# Mutating a nanobody against a plasmid stabilization protein

The target is a plasmid stabilization protein from Campylobacterota.

Target sequence: MRIEKNPSFNDRLFSILKYIAINNPANAKNFKKELDKKITALLNMPFKYRQSIYHDDINVRDLVFKGYTITYIIDNDIIVIIDIFKWENR

Starting nanobody, numbered sequentially along the chain: QVQLQESGGGLVQPGGSLRLSCAASGFTVDDYLMSWVRQAPGEGREWVSYIRRNSNKAYYARSVKGRFTIARDNVKNTLYLLMDSLKSDDTAVYYCARASGGSSGSIGFFHWGQGTQVTVSS

Structure prediction before any mutation:
């Protein structure tokens, strides 16, 4: 199993971290550290989180973290991280 | 060196169709996870579609499902996005992206091109 991160996820995560860092750079660092830990844990338990309500596909999952939704796809030996967004903004 | 060159964008009317192309060099398209993303003015990049390596299995954003088709031509080493029933909301710069192919938990950057503009207006 390995993880691949789509550009859309990278762009939105950067914007989120930049927003958090305005008030407290340490909080942004901790947010990224904790999120990376949860994403890495998917390697052992890829179906841990529920099926995404946005894509109607059992292989598309939603990881919820601190009010953000991380959508990912399980594709054989690869976990593709598609996007991160705040659910109230969809 | 890995290079991606998008083309096929243009101005179309609502309900129209376009085929976007992404010519790849420095790697074999079929060996990598390939994706289309798009960026409207003032917005971040939005995921559009994804196709598995060595397969025709594809995934689509809900906003384009049923209207867009991602496909490969392994002879030409080219990725396509076939867009039908275009709407004004589809107006964006479209980018082809290749997964890094890195190790577990990698934070590697996708390789992506300069994009091609699609404008849908009456």
């Amino acid at each position: 199993m390995r993880i691949e991160k789509n550009p859309s996820f990278n762009d939105r995560l950067f914007s989120i971290l930049k927003y958090i860092a305005i008030n407290n750079p340490a909080n942004a660092k901790n947010f990224k550290k904790e999120l990376d830990k949860k994403i890495t844990a998917l390697l052992n338990m890829p179906f841990k989180y529920r099926q995404s309500i946005y894509h109607d596909d059992i292989n598309v999952r939603d990881l919820v973290f601190k009010g953000y939704t991380i959508t990912y796809i399980i594709d054989n030996d690869i976990i593709v991280i598609i996007d991160i967004f705040k659910w109230e903004n969809r | 060196q890995v290079q991606l060159q998008e083309s096929g964008g243009g101005l179309v009317q609502p309900g129209g169709s376009l085929r976007l192309s992404c010519a790849a060099s420095g790697f074999t398209v079929d060996d990598y996870l390939m994706s289309w993303v798009r960026q409207a003015p003032g917005e971040g990049r939005e995921w559009v579609s994804y196709i598995r390596r060595n397969s025709n299995k594809a995934y689509y954003a809900r906003s384009v499902k049923g209207r867009f088709t991602i496909a490969r031509d392994n002879v030409k080493n080219t990725l396509y996005l076939l867009m039908d029933s275009l709407k004004s909301d589809d107006t964006a710069v479209y980018y082809c992206a290749r997964a890094s192919g890195g190790s577990s938990g990698s934070i590697g950057f996708f390789h992506w091109g300069q994009g091609t503009q699609v404008t849908v207006s009456s």

All structures and binding outcomes here are computed predictions, not laboratory measurements.

## 1. G105E/F110V

Swap in G105E/F110V and the nanobody ends up a weaker predicted binder than its parent sequence, the starting design. In the binder's CDR3, Gly105 grazes target Leu43, while Phe110 lies across target Glu4, Lys5, Asn6 and Pro7. The mutant cannot be placed reliably. Valine probably covers this stretch poorly, although the glutamate may share the blame.

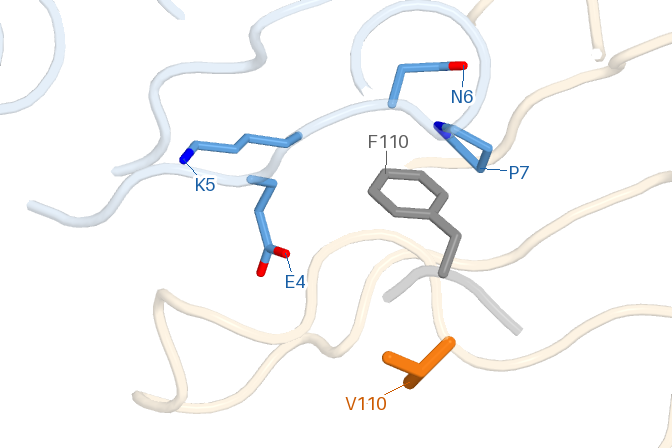
F110V beside target Glu4, Lys5, Asn6 and Pro7, with the old side chain gray, the new one orange and target residues blue. The close-ups each come from a single predicted structure, whose polar contacts are dashed; the description keeps to bonds found in a majority of the models.

## 2. S104D/F110T

The S104D/F110T mutant is predicted to engage the target less strongly than the parent sequence does. Binder Ser104 only brushes target Met1 and Arg2 beforehand, and no dependable pose emerges afterward. Another small replacement for binder Phe110 suggests that the ring matters, but again a new acid confounds the comparison.

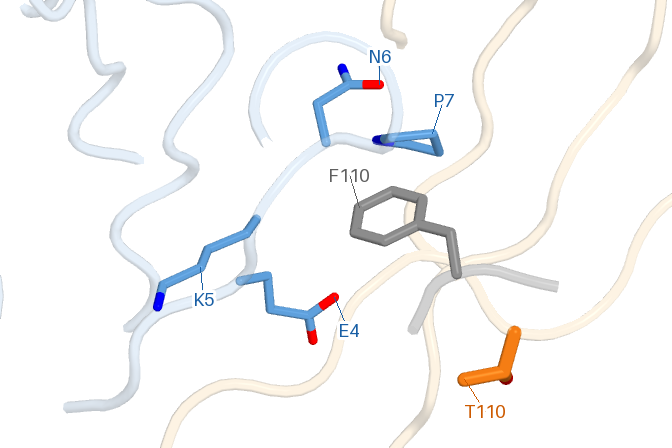
F110T beside target Glu4, Lys5, Asn6 and Pro7.

## 3. S103T

Versus the parent sequence, S103T is expected to bind about equally well. Serine and threonine both just skim target Arg2 from this CDR3 position, so the extra methyl group appears to find little to do. Serine stays.

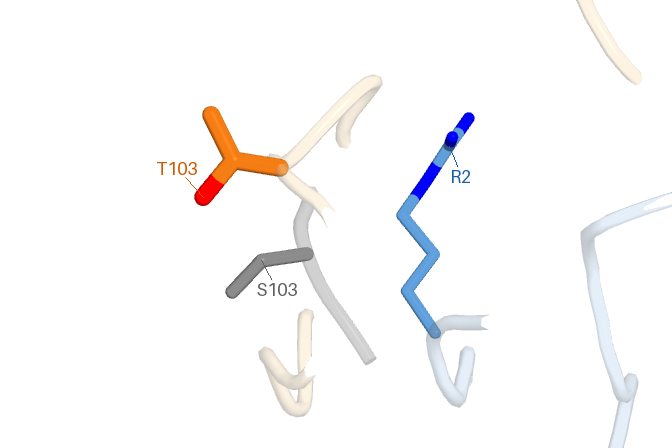
S103T near target Arg2, with the old binder overlaid on the new pose.

## 4. S106L

S106L makes the nanobody a looser predicted binder than the parent sequence. Ser106 of CDR3 lightly touches target Ile3, but with leucine the binder's placement becomes uncertain. A nearby hydrophobic residue apparently does not guarantee that a larger, greasier side chain will fit.

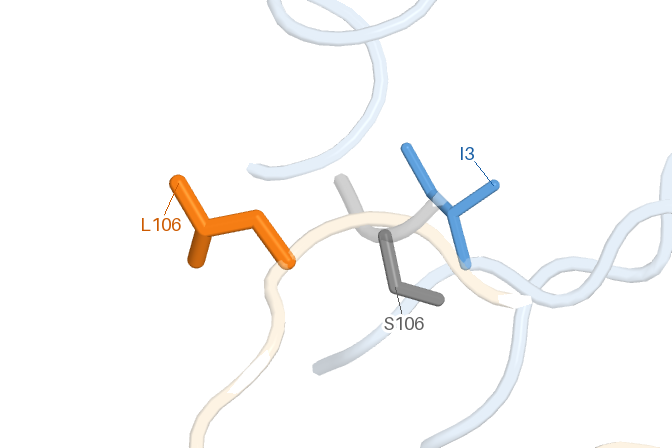
S106L near target Ile3, overlaid on the parent's pose.

## 5. G108I

Swap in G108I and predicted binding ends up far weaker. Gly108 of CDR3 has no consistent target contact, and the mutant has no trustworthy pose, so contacts do not explain the drop. The loop may need glycine's small size or backbone freedom, both of which branched isoleucine removes.

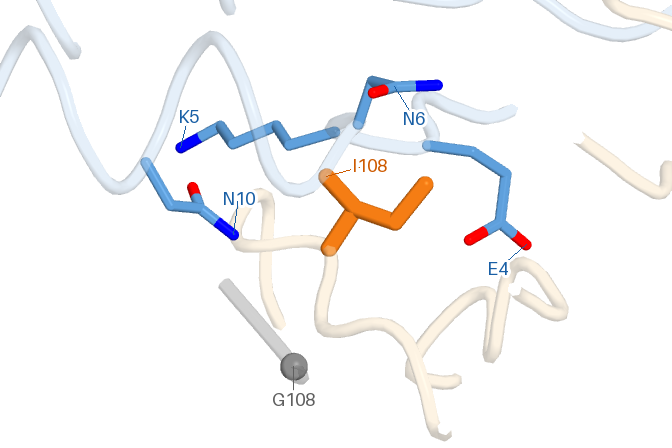
G108I overlaid on the parent's pose, near target Glu4, Lys5, Asn6 and Asn10.

## 6. Y50M/A97F

The Y50M/A97F mutant is modelled to engage the target about as strongly as the parent sequence, and is not kept. In CDR2, Met50 preserves tyrosine's packing against target Ile73 and Val80 but drops its hydrogen bond to Asp75. In CDR3, Phe97 reaches target Pro7, which alanine does not. Elsewhere, binder Arg53 loses target Ile78, and binder Ala99 and Gly101 lose target Glu4. Gains and losses may cancel.

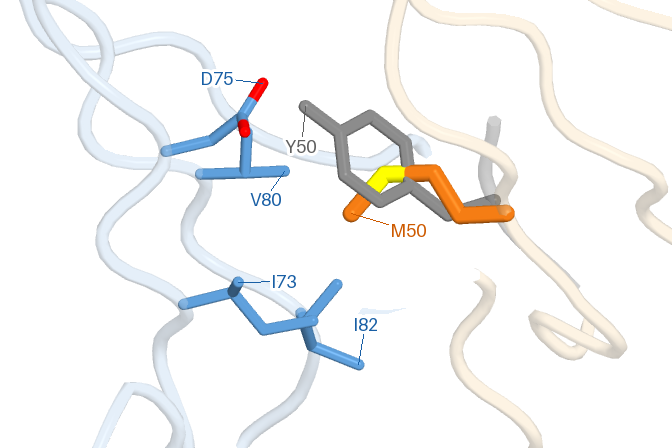
Y50M among target Ile73, Asp75, Val80 and Ile82.

## 7. Y59K/G102R

Versus the parent sequence, Y59K/G102R binds far worse in the prediction, with no reliable placement. Tyr59 of CDR2 rests against target Asp57, Val60 and Ile73, and Gly102 of CDR3 grazes target Arg2 and Glu4. Nearby acids might seem to invite positive charges, but lysine sacrifices an aromatic surface and arginine may crowd the loop. Either could be responsible.

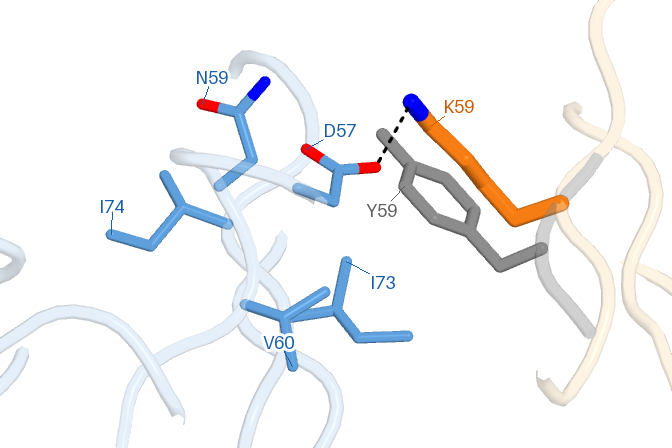
Y59K beside target Asp57, Val60 and Ile73.

## 8. F109D

F109D makes the nanobody a tighter predicted binder than the parent sequence. Phe109 of CDR3 has no lasting contact with the target, whereas Asp109 forms a salt bridge with target Lys5 and a hydrogen bond to Asn10. A short carboxylate suits these polar partners and may also settle the loop: binder Ile107 now meets target Thr40, and binder Phe110 pairs its backbone with that of target Lys5. This mutant becomes the parent sequence.

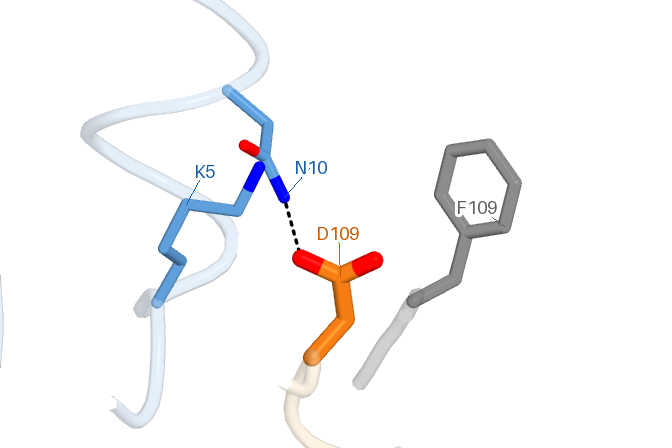
F109D beside target Lys5 and Asn10.

## 9. S104A/G105Y

Swap in S104A/G105Y and the nanobody ends up a weaker predicted binder. In the new parent sequence, binder Ser104 and Gly105 both hydrogen-bond to the backbone of target Met1. After mutation, Ala104 merely brushes target Lys5, Tyr105 lies against target Leu13 and Lys32, and binder Ile107 leaves target Thr40. The loop seems to shift, trading its hydrogen bonds for less useful packing.

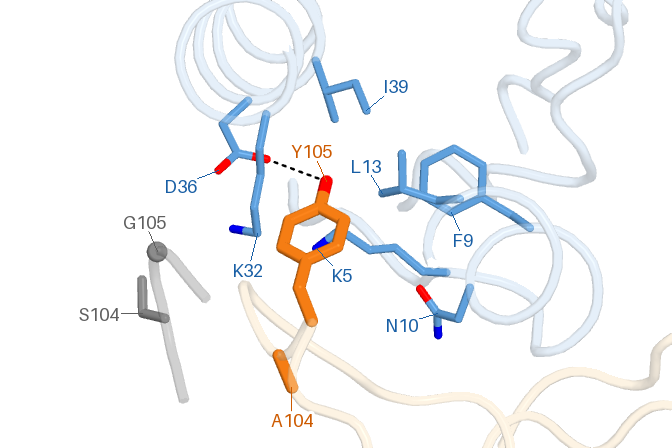
S104A/G105Y near target Lys5, Leu13 and Lys32, with the old binder overlaid on the new pose.

## 10. Y50K/S100Y

The Y50K/S100Y mutant is predicted to engage the target far less strongly than the parent sequence, and its pose is uncertain. Binder Tyr50 covers target Ile73 and Val80, a hydrophobic patch that probably disfavors lysine's charge. Ser100 of CDR3 hydrogen-bonds to target Glu4 through both backbone and side chain, an arrangement bulky tyrosine may disrupt. The effects cannot be separated.

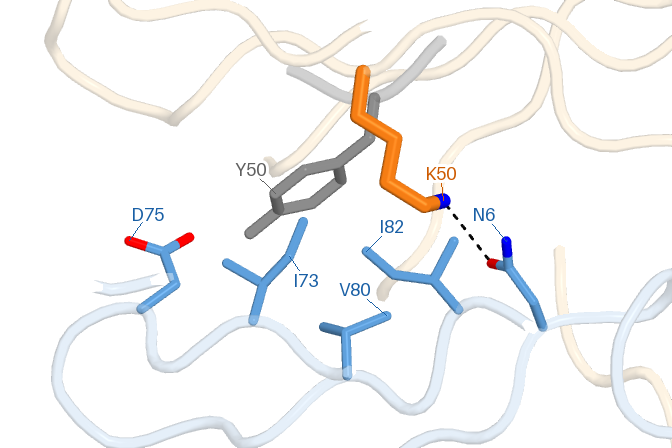
Y50K among target Ile73, Asp75, Val80 and Ile82.

## 11. S106L

Versus the parent sequence, which now carries Asp109, S106L is again computed to bind worse. Here binder Ser106 shares a backbone hydrogen bond with target Ile3, while Leu106 holds no steady contact. Binder Gly102 also loses its bond to target Arg2, and binder Arg53 its packing against target Ile78. Leucine apparently disturbs the loop's alignment, suggesting that a side chain can matter even where the backbone makes the contact.

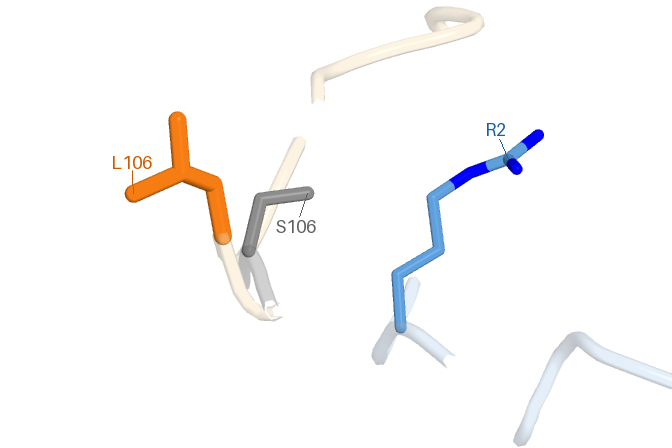
S106L near target Arg2.

## 12. Y59W/A99G

Y59W/A99G is expected to make the nanobody a tighter binder than the parent sequence. Binder Tyr59 packs against target Asp57, Val60 and Ile73; Trp59 keeps Ile73, reaches Asp75 and hydrogen-bonds to Asp57. An indole, with its broad face and hydrogen-bond donor, plausibly suits this hydrophobic patch edged with acids.

Binder Gly99 gives up most of alanine's contact with target Glu4, which Leu33 of CDR1 now touches, and binder Tyr50 shifts from target Ile73 to Asp75. Neither mutation is tested alone, and both are carried forward.

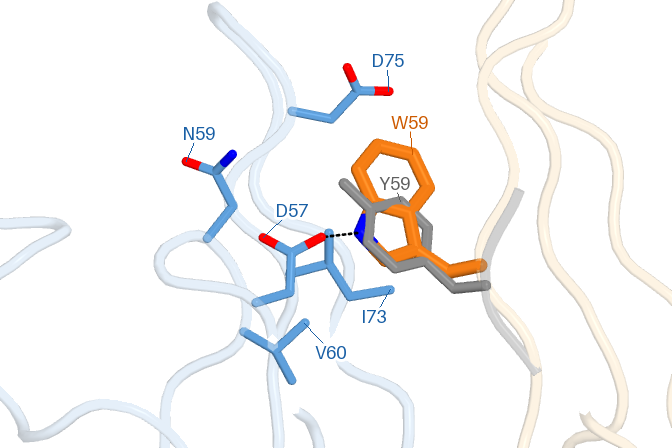
Y59W beside target Asp57, Val60, Ile73 and Asp75.

## 13. G99W/I107W

Swap in G99W/I107W and modelled binding ends up far weaker, with no credible pose. In the parent sequence, binder Gly99 skims target Glu4, and binder Ile107 nestles among target Ile3, Lys5 and Thr40. One or both tryptophans are probably too large to let CDR3 lie against the target.

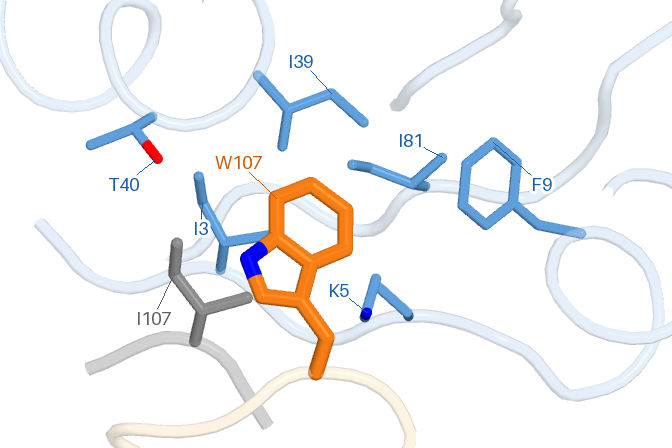
I107W overlaid on the parent's pose, near target Ile3, Lys5 and Thr40.

## 14. N54G

The N54G mutant is computed to engage the target less strongly than the parent sequence. Neither residue at this CDR2 position makes a persistent target contact, so the effect looks indirect. Binder Arg53 loses a salt bridge with target Asp77, and framework Arg45 loses a backbone hydrogen bond to target Asp11. Glycine may leave the loop too flexible.

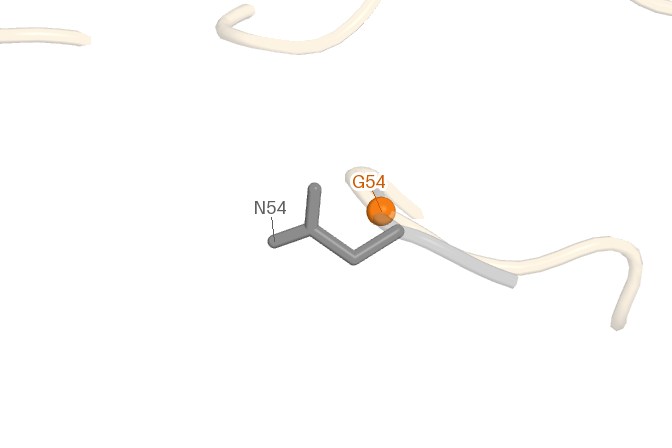
N54G, with no target residue close enough to draw.

## 15. D30N/D31S

Versus the parent sequence, D30N/D31S is predicted to bind about equally well. These CDR1 positions make no regular contact with the target before or after, which may explain why removing their charges matters little. The aspartates stay.

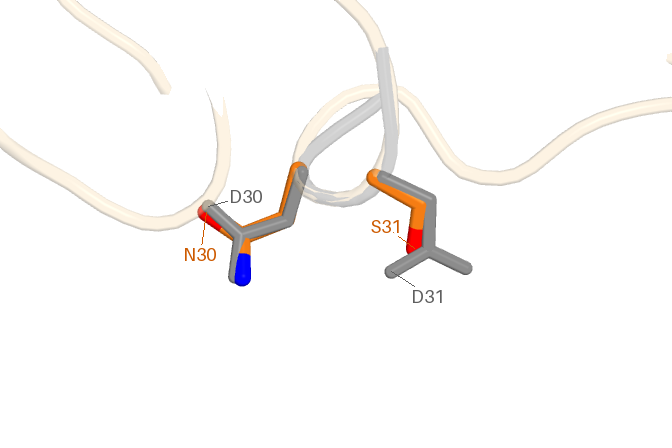
D30N/D31S, with no target residue close enough to draw.

## 16. Y32A/G105R

Y32A/G105R makes the nanobody a tighter predicted binder than the parent sequence. Binder Arg105 keeps glycine's backbone hydrogen bond with target Met1, and adds packing against Leu43 and a hydrogen bond to Asn44. Arginine's long aliphatic stem and polar tip seem well matched to these helix residues. Framework Val37 also gains contact with target Pro7.

Position 32 in CDR1 has no stable target contact as tyrosine or alanine, but could contribute indirectly. Both mutations enter the parent sequence.

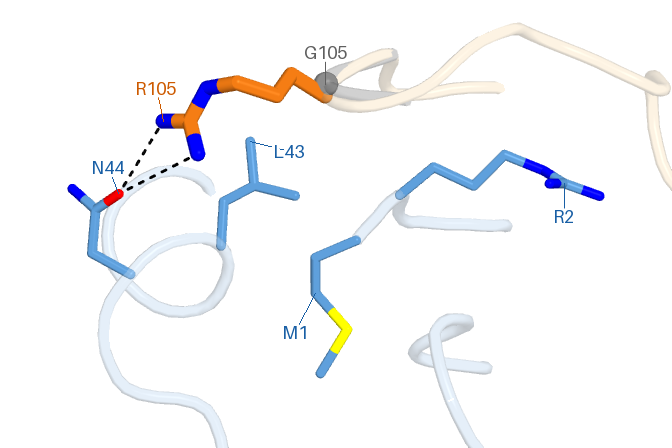
G105R beside target Met1, Arg2, Leu43 and Asn44.

## 17. Y50H/R105D

Swap in Y50H/R105D and the nanobody ends up a weaker predicted binder. Binder His50 retains much of tyrosine's role, touching target Ile73 and Val80 and hydrogen-bonding to Asp75. Binder Asp105, however, abandons target Met1, Leu43 and Asn44 and only grazes Arg2. Binder Val37, Ser104 and Ile107 lose contacts too. This points toward position 105, without clearing the histidine.

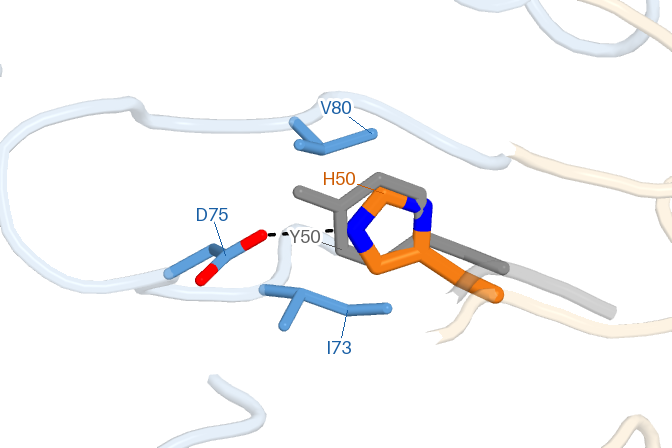
Y50H beside target Ile73, Asp75 and Val80.

## 18. W59V

The W59V mutant is modelled to engage the target less strongly than the parent sequence. Binder Val59 packs against target His55, Val60 and Ile73, but lacks tryptophan's hydrogen bond to Asp57 and its reach to Asp75. Binder Arg52 also loses its salt bridge with target Asp75, and new contacts elsewhere do not make up the difference. Hydrophobicity alone appears insufficient here.

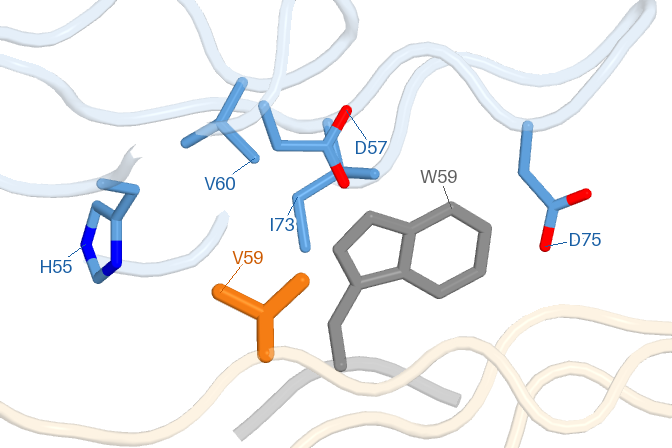
W59V among target His55, Asp57, Val60, Ile73 and Asp75.

## The resulting design and the target's preferences

The best design is mutant 16, which carries Y32A/Y59W/A99G/G105R/F109D and is predicted to bind far better than the start, with a confidently modelled interface.

Final sequence: QVQLQESGGGLVQPGGSLRLSCAASGFTVDDALMSWVRQAPGEGREWVSYIRRNSNKAWYARSVKGRFTIARDNVKNTLYLLMDSLKSDDTAVYYCARGSGGSSRSIGDFHWGQGTQVTVSS

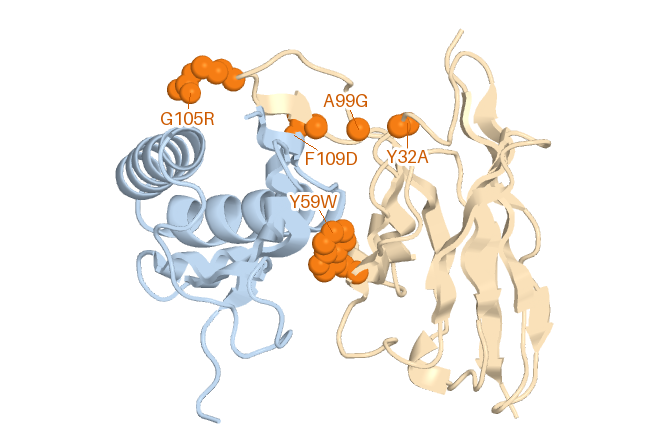
The whole final complex, with the target pale blue, the binder pale orange and side chains that differ from the start as orange spheres.

The predictions favor a CDR3 that runs along the target's N-terminal strand, with binder residues 105, 106, 108 and 110 pairing backbone to backbone with target Met1, Ile3 and Lys5. The clearest side-chain preference is aspartate at binder position 109, facing target Lys5 and Asn10. Paired mutations more tentatively support arginine at 105 for target Leu43 and Asn44, isoleucine at 107 for target Ile3 and Thr40, and phenylalanine at 110 across the strand.

In CDR2, they favor tryptophan at 59, offering both packing and a donor for target Asp57, and an uncharged packing residue such as tyrosine at 50, over target Ile73 and Val80. Binder Arg45 and Arg52 form salt bridges with target Asp11 and Asp75 respectively, though neither is tested by mutation.

The predictions argue against bulky replacements for binder Ser106 or Gly108, glycine at 54 and valine at 59. With less certainty, they also discourage lysine at 50 or 59, acids at 105, small residues at 110, and large aromatics at 99, 100, 105 or 107.